# Varying a minibinder against precorrin-6A reductase

The target was precorrin-6A reductase, an enzyme of vitamin B12 biosynthesis. The site was formed by several of its loops, along with neighbouring helices and strands, and mixed nonpolar surface with charged side chains.

Target sequence: MTLLLLAGTAEARAIATALQGQDVIAALAGATRDPAPLPVPVQSGGFGGEAGFRAFLSQHHIHAVLDATHPYAARITRRSAMVCADLGLPFCQLLRPAWVAGPGDLWTEIAREQEAAAHIPQGATVFLGTGRQSLDGFANLAGRRVICRQIDPPEGPFPFAGGEFLIGRPPFSVQDESALFQRLGVDWLVVKNAGGQASATKLVAARALGIPVLMIARPAPGDWPQVASVAAALAWVGAL

Starting minibinder, 79 residues: SIEELVDLAVENLKKAKLILAIYAAETGDADEIEAFEREARARSASPELAEELIRLFKEALYHAQILNDPENSNYAAWQ

Predicted complex (target, then binder):
């Protein structure tokens, strides 16, 4: 009887390390750029929709599903929760606590990428901390100076006018982010509410520099079992 | 026995790696690197152990930012 670990986060990697040698399969949507392999068997390339997911659960004798995917992975989380409920399989989501605004933060929540243009003046410098896959949603920012940081050299030109790629490899400290934002003259920061301290350094820098932030709201919350930490997720697995 | 000694040493290294991975995923950040380097070098039984702990911590922080920050997304991320 096998546990399916939906992975792709650092928490999933820690869980896989803790469960090494147990009957666990980790699942990734596809190959990652991270060179370190997970210490458990890996299913890569997704499942081929709901039908493929159901077939995978049956063929591999999956007895429980732990979802440790990113908070914005709404489709795989909802599908997994719904299928598990239908089949009577235990399901739990590890959901990293969201960031909450504190003193000095100039945050405005928006529902989707396309809403950013209403807040950002023409000619402003905008730092996108939302990743390369989200770029098409920001096309109406054409005419602003849009900066998208990424780890690898770009394969092609920026997809709309006024944008530029910046190459940088993590980890980034608050000092790194502050110096960068000052050098670039960043007027606005756009992020997803990822949670966690490792990703928060750009928010601390923005607070210190008085840079307003557009925070893209998390997907609507689900009503399935959730835990907020690796320790709680491991306890859930141990109770199965 | 030598086997028992190796078992204990291996188990403690696995625990250290797990502790650092969880810390980096949940509460750690890059601003802690200098403090970690200082403490690891001051307190480890050897310079080699200090440098290995520092490497593990930096690796864990790298994984936390590259995997958990949407800024660093790749084409194969779950939707």
């Amino acid at each position: 009887m096998t546990l399916l670990l939906l992975a792709g986060t650092a928490e999933a990697r820690a869980i896989a390390t803790a469960l090494q040698g147990q009957d666990v399969i980790a699942a990734l949507a596809g190959a990652t750029r991270d060179p370190a392999p997970l210490p458990v068997p890996v299913q890569s390339g997704g499942f081929g929709g709901e039908a493929g997911f159901r077939a995978f659960l049956s063929q591999h004798h999956i007895h429980a599903v732990l979802d440790a995917t990113h908070p914005y992975a709404a489709r795989i989380t909802r599908r997994s929760a719904m299928v598990c409920a239908d089949l009577g399989l235990p399901f739990c989501q590890l959901l990293r606590p969201a960031w909450v605004a504190g003193p000095g933060d100039l945050w405005t929540e928006i529902a989707r990428e396309q809403e950013a243009a209403a807040h950002i003046p023409q000619g402003a410098t905008v730092f996108l901390g939302t990743g390369r896959q989200s770029l098409d949603g920001f096309a109406n920012l054409a005419g602003r100076r849009v900066i998208c940081r990424q780890i690898d050299p770009p394969e092609g030109p920026f997809p709309f006018a006024g944008g530029e790629f910046l190459i940088g490899r993590p980890p980034f400290s608050v000092q790194d982010e502050s110096a960068l934002f000052q050098r670039l003259g960043v007027d606005w920061l756009v992020v997803k509410n990822a949670g966690g301290q490792a990703s928060a350094t750009k928010l601390v820098a923005a607070r210190a520099l008085g840079i307003p932030v557009l925070m893209i709201a998390r997907p609507a919350p689900g009503d399935w079992p959730q835990v907020a930490s690796v320790a709680a997720a491991l306890a859930w697995v141990g109770a199965l | 026995s030598i086997e028992e000694l190796v078992d204990l040493a291996v188990e403690n290294l696995k625990k250290a790696k797990l502790i650092l991975a969880i810390y980096a995923a949940e509460t750690g950040d890059a601003d802690e690197i200098e403090a970690f380097e200082r403490e690891a070098r001051a307190r480890s039984a050897s310079p080699e152990l200090a440098e290995e702990l520092i490497r593990l911590f930096k690796e864990a922080l790298y994984h936390a930012q590259i995997l958990n920050d949407p800024e660093n997304s790749n084409y194969a991320a779950w939707q």

All structures and effects on binding were computed rather than measured, so they may be mistaken. Each round altered the reference, meaning the best binder design so far, and was judged against it.

## Round 1: I22L

With I22L, the design was expected to be a weaker binder. In helix 2, both isoleucine and leucine rested against target V230, so the contacts did not explain the decline, although the different branching may have affected the fit. I22 was kept.

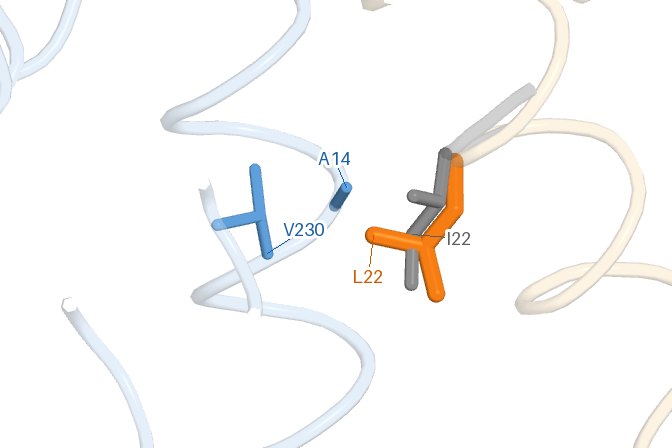
I22L beside target A14 and V230, with the old side chain gray, the new one orange and target residues blue. Dashes in these pictures mark polar contacts in a single prediction; the description keeps to bonds found in a majority of the models.

## Round 2: N72F

N72F was superior by the score and became the reference. In the loop after helix 4, asparagine had touched target I151, whereas phenylalanine also reached P170 and F172. This nonpolar patch probably suited a hydrophobic side chain better than an amide, which is costly to remove from water.

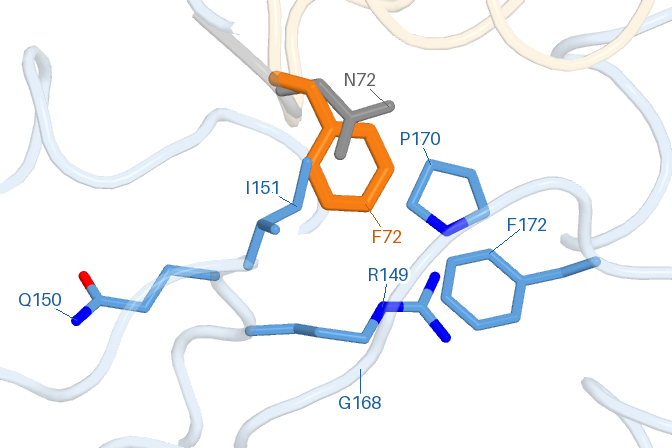
N72F with target R149, I151, P170 and F172.

## Round 3: A30S and Q79G

Together, A30S and Q79G were level with the reference by the score, and neither was kept. In helix 3, alanine had lain against target P171 and S173, while serine made backbone hydrogen bonding possible around target F172 and S173. The binder's last residue only grazed the target in either form.

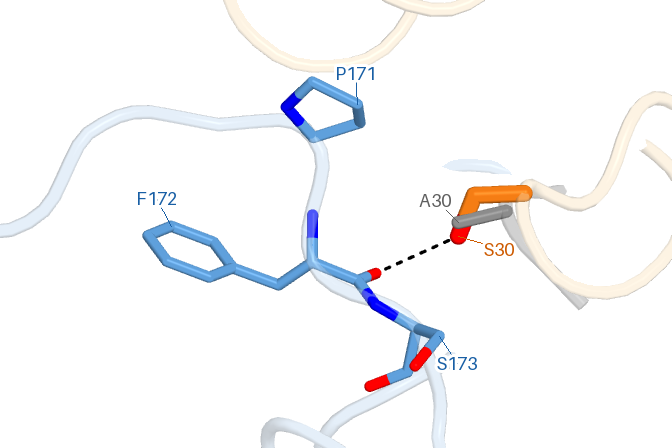
A30S with target P171, F172 and S173.

## Round 4: Y62D

The Y62D variant was expected to bind about as well as the reference. Tyrosine in helix 4 had hydrogen-bonded to target R169 and covered it along with P170 and P171. Aspartate formed a salt bridge with R169 instead, perhaps offsetting the lost ring. Y62 stayed.

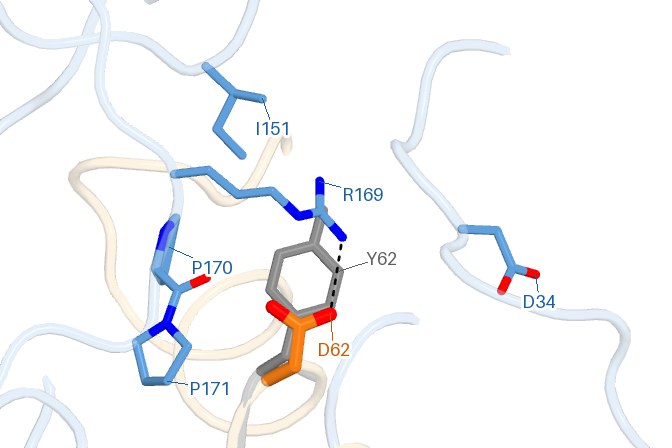
Y62D with target R169, P170 and P171.

## Round 5: E26G and Y62E

Pairing E26G with Y62E left predicted binding essentially unchanged. Glycine in helix 2 gave up contact with target S229 and V230, including a hydrogen bond to the V230 backbone. Binder E62 formed a salt bridge with target R169 and touched P171. Their separate effects were unresolved, and both were dropped.

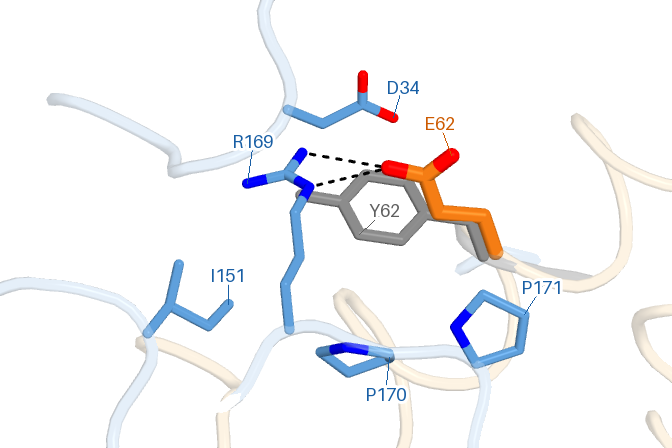
Y62E with target R169, P170 and P171.

## Round 6: A21Q

A21Q gave what was expected to be a stronger binder, and it was carried forward. Alanine in helix 2 had scarcely reached target A14. Glutamine lay against that residue and hydrogen-bonded to target T17, suggesting that its length and polar tip both suited the facing helix.

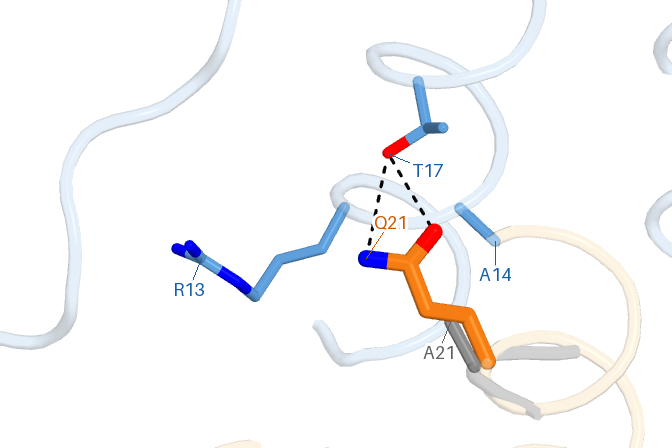
A21Q with target R13, A14 and T17.

## Round 7: A77R

By the score, A77R was neither superior nor inferior. Like alanine, arginine at this loop position only brushed target A29, and its charge found no partner on the target. The reference kept A77.

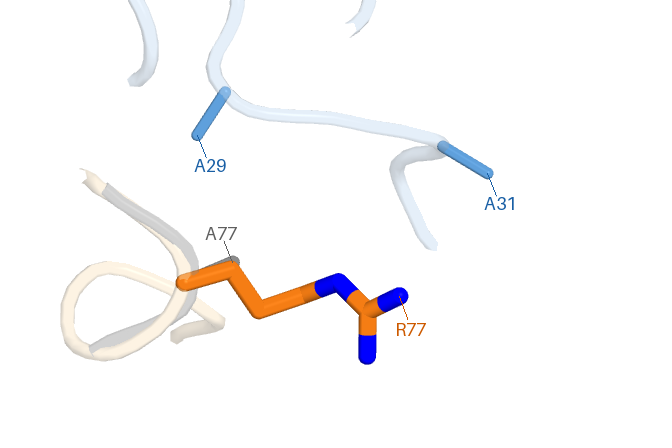
A77R with target A29 and A31.

## Round 8: A45G

A45G made no appreciable difference to expected binding and was set aside. Neither residue at this loop position had a lasting contact with the target, so removing the methyl group presumably cost the interface little.

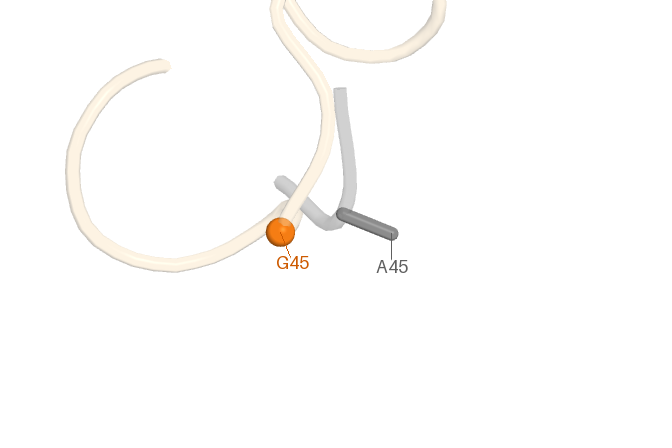
A45G, with no target residue close enough to be drawn.

## Round 9: D29T and I66R

The combination of D29T and I66R was superior by the score, and both entered the reference. In the loop before helix 3, threonine kept aspartate's contact with target T201 and added Q197. In helix 4, isoleucine had touched target P170, whereas arginine lay against I151. Binder L61 also gained contact with target P171. Broader coverage may have helped, but neither substitution was tested alone.

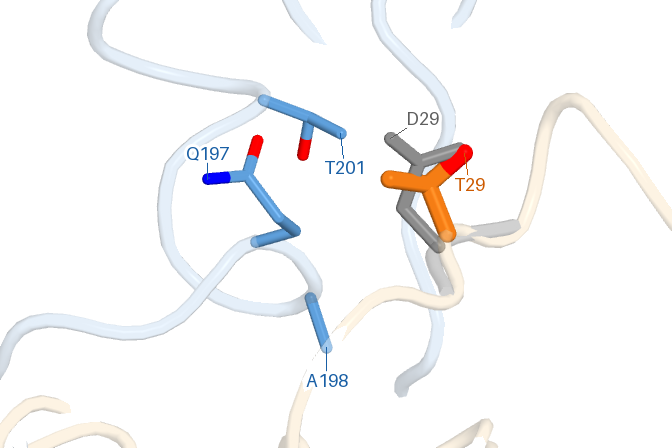
D29T with target Q197, A198 and T201.

## Round 10: N74D

Predicted binding held steady with N74D, which was not retained. Asparagine and aspartate in this loop each hydrogen-bonded to target Q133, so the added charge apparently mattered little.

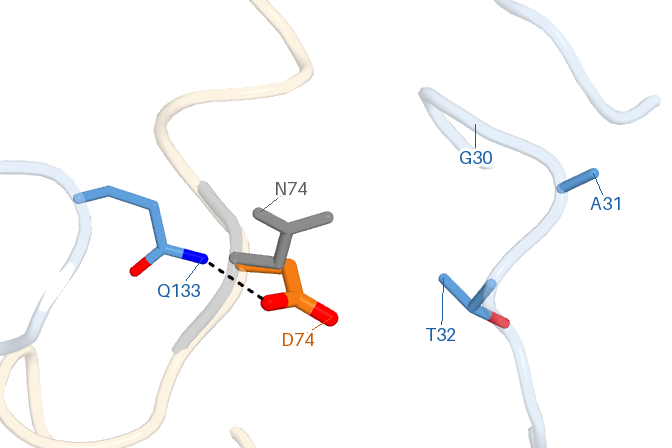
N74D with target G30, A31, T32 and Q133.

## Round 11: N74I

N74I was comparable to the reference by the score. Isoleucine lost the hydrogen bond to target Q133 and leaned against target T32 instead. That bond therefore seemed replaceable, though the exchange brought no advantage and N74 remained.

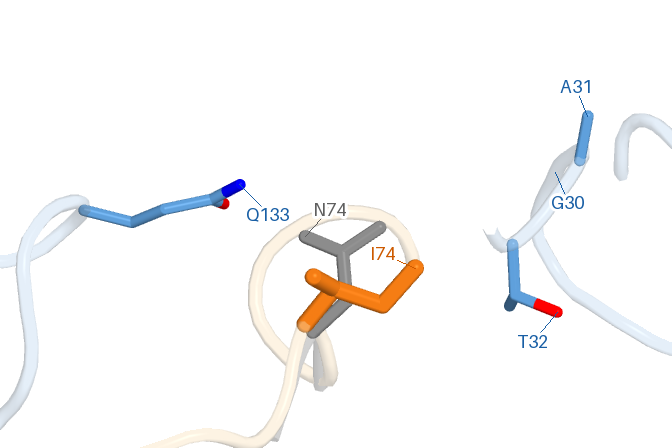
N74I with target G30, A31, T32 and Q133.

## Round 12: Y62F

With Y62F, the design was expected to be a similarly strong binder. In the current reference, tyrosine touched target R169 and P170 without its earlier hydrogen bond. Phenylalanine preserved those contacts, suggesting that the hydroxyl was dispensable. The reference was unchanged.

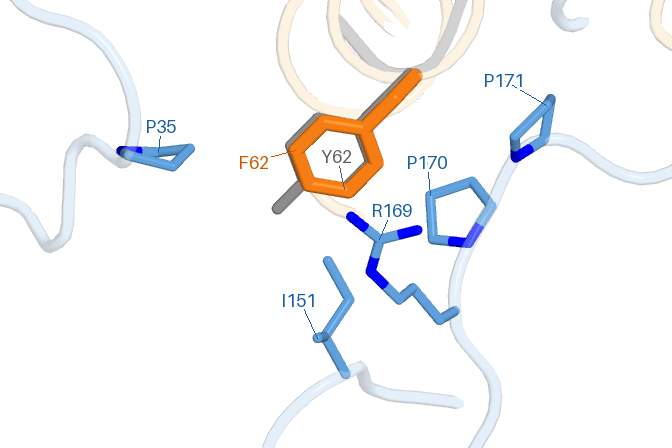
Y62F with target R169, P170 and P171.

## Round 13: F72L

F72L came out about even by the score and was not adopted. Leucine lost the ring's contacts with target R149 and Q150 but still met target I151, P170 and F172. Read alongside round 2, this suggested that covering the nonpolar patch mattered more than aromaticity.

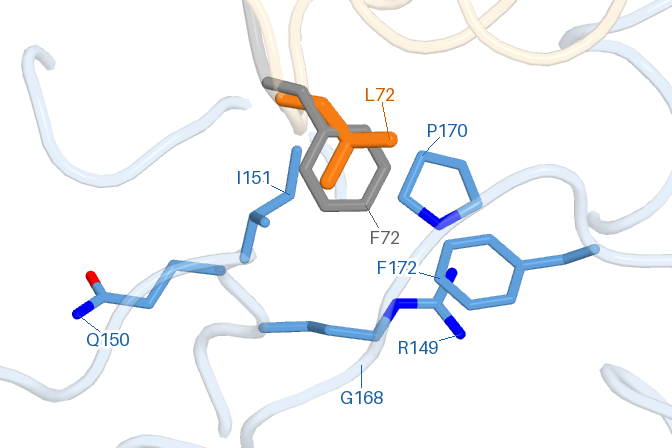
F72L with target R149, Q150, I151, P170 and F172.

## Round 14: A64L

The A64L variant was expected to be a far weaker binder and was rejected. Alanine in helix 4 had sat just within reach of target A10, A198 and S199. Leucine pressed against A10 and A198, while binder T29, H63 and Q65 lost contact with target T201, R13 and A198, respectively. The larger side chain probably crowded a tight space and disturbed the surrounding fit.

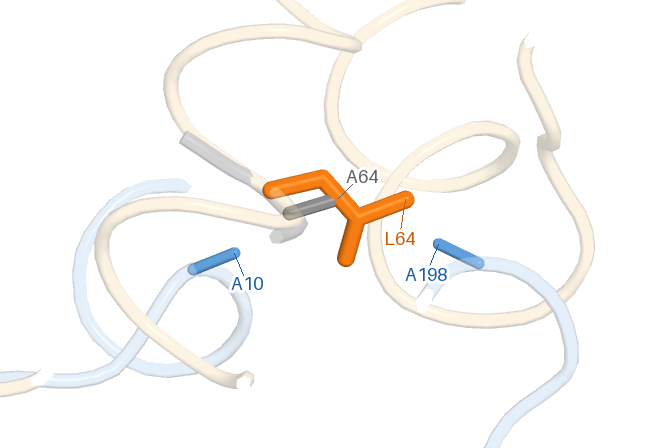
A64L with target A10 and A198.

## Round 15: K17E

Reversing a charge with K17E had little effect on predicted binding. Both side chains in helix 2 merely skimmed target T17, consistent with a peripheral position. Lysine was retained.

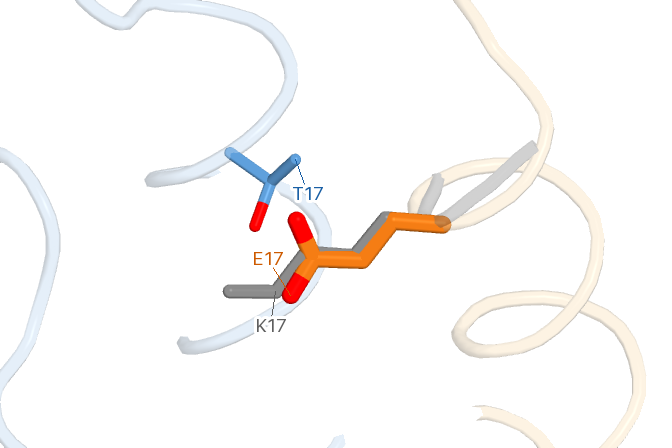
Binder K17E with target T17.

## Round 16: Q65F

Q65F was on a par with the reference by the score. Glutamine in helix 4 had touched target P170, A198 and S199 and hydrogen-bonded to the backbone of target F172. Phenylalanine lost that bond but added packing against target P171 and F172, possibly an even trade. Q65 stayed.

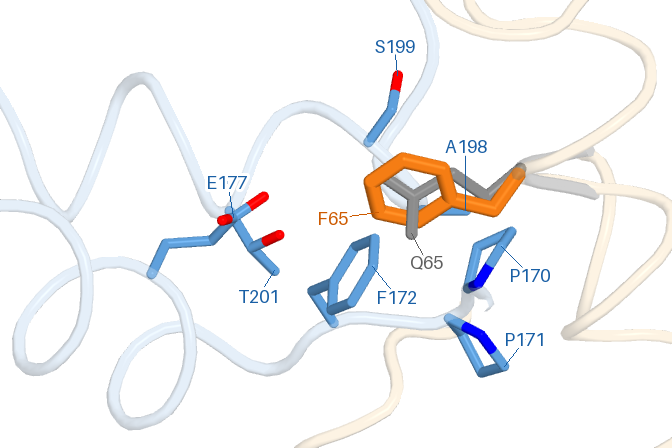
Q65F with target P170, P171, F172, A198 and S199.

## Round 17: R66H

R66H was expected to yield neither a stronger nor a weaker binder, so arginine was kept. Both residues rested against target I151. The gain in round 9 therefore seemed unlikely to depend on a feature unique to arginine.

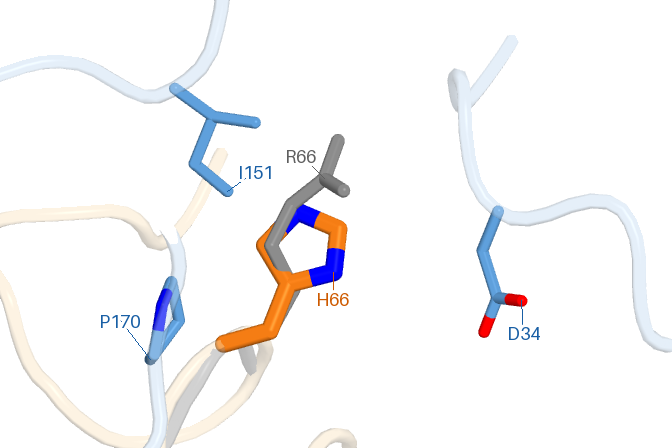
R66H with target D34, I151 and P170.

## Round 18: P70V

By the score, P70V roughly matched the reference and was not carried forward. Proline in this loop had contacted target H70, K192 and A194, while valine met T130 and K192. A compact nonpolar side chain apparently sufficed without the proline ring.

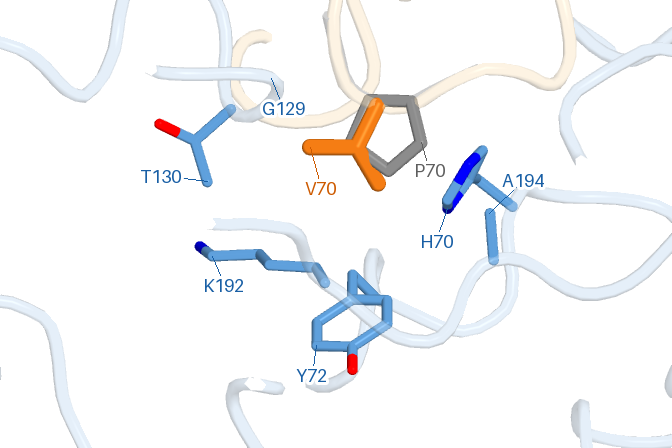
P70V with target H70, T130, K192 and A194.

## The resulting design

The best design carried A21Q, D29T, I66R and N72F, and it was expected to be a far stronger binder than the start.

Final sequence: SIEELVDLAVENLKKAKLILQIYAAETGTADEIEAFEREARARSASPELAEELIRLFKEALYHAQRLNDPEFSNYAAWQ

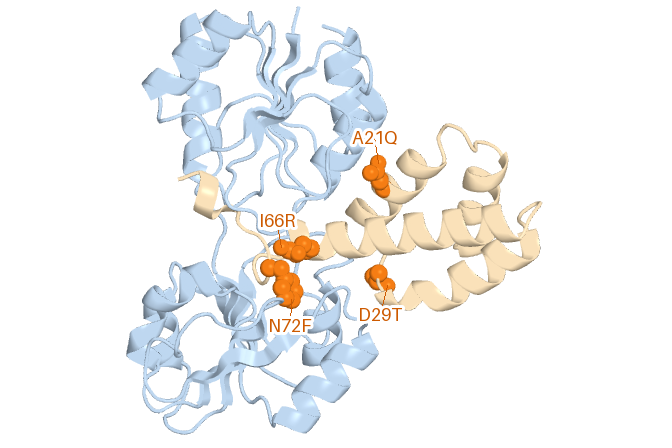
The final complex, with the target pale blue, the binder pale orange and side chains that differ from the start as orange spheres.

## What the predictions favored

The clearest preferences were for a hydrophobic residue, phenylalanine or leucine, at binder position 72 against target I151, P170 and F172, and for glutamine at binder position 21, reaching target A14 and T17. Binder T29 and R66 were favored as a pair, with histidine serving about as well at 66.

Much of the modelled interface rested on residues that were never varied, so their importance was inferred from contacts alone. Binder N68 hydrogen-bonded to target E11 and R96. The acidic binder residues D69 and E71 paired with target K202, and E71 also with target R149. Binder W78 supplied a large aromatic surface against target L28, F47, I76 and their neighbours, while binder L18 covered target A14, T17 and A18.

Binder position 62 accepted aromatic or acidic side chains near target R169, and binder positions 17, 45, 65, 70, 74 and 77 tolerated the alternatives tried without benefit. The predictions argued against replacing binder I22 with leucine beside target V230. Above all, they favored keeping binder position 64 small, avoiding the bulk of leucine opposite target A10 and A198.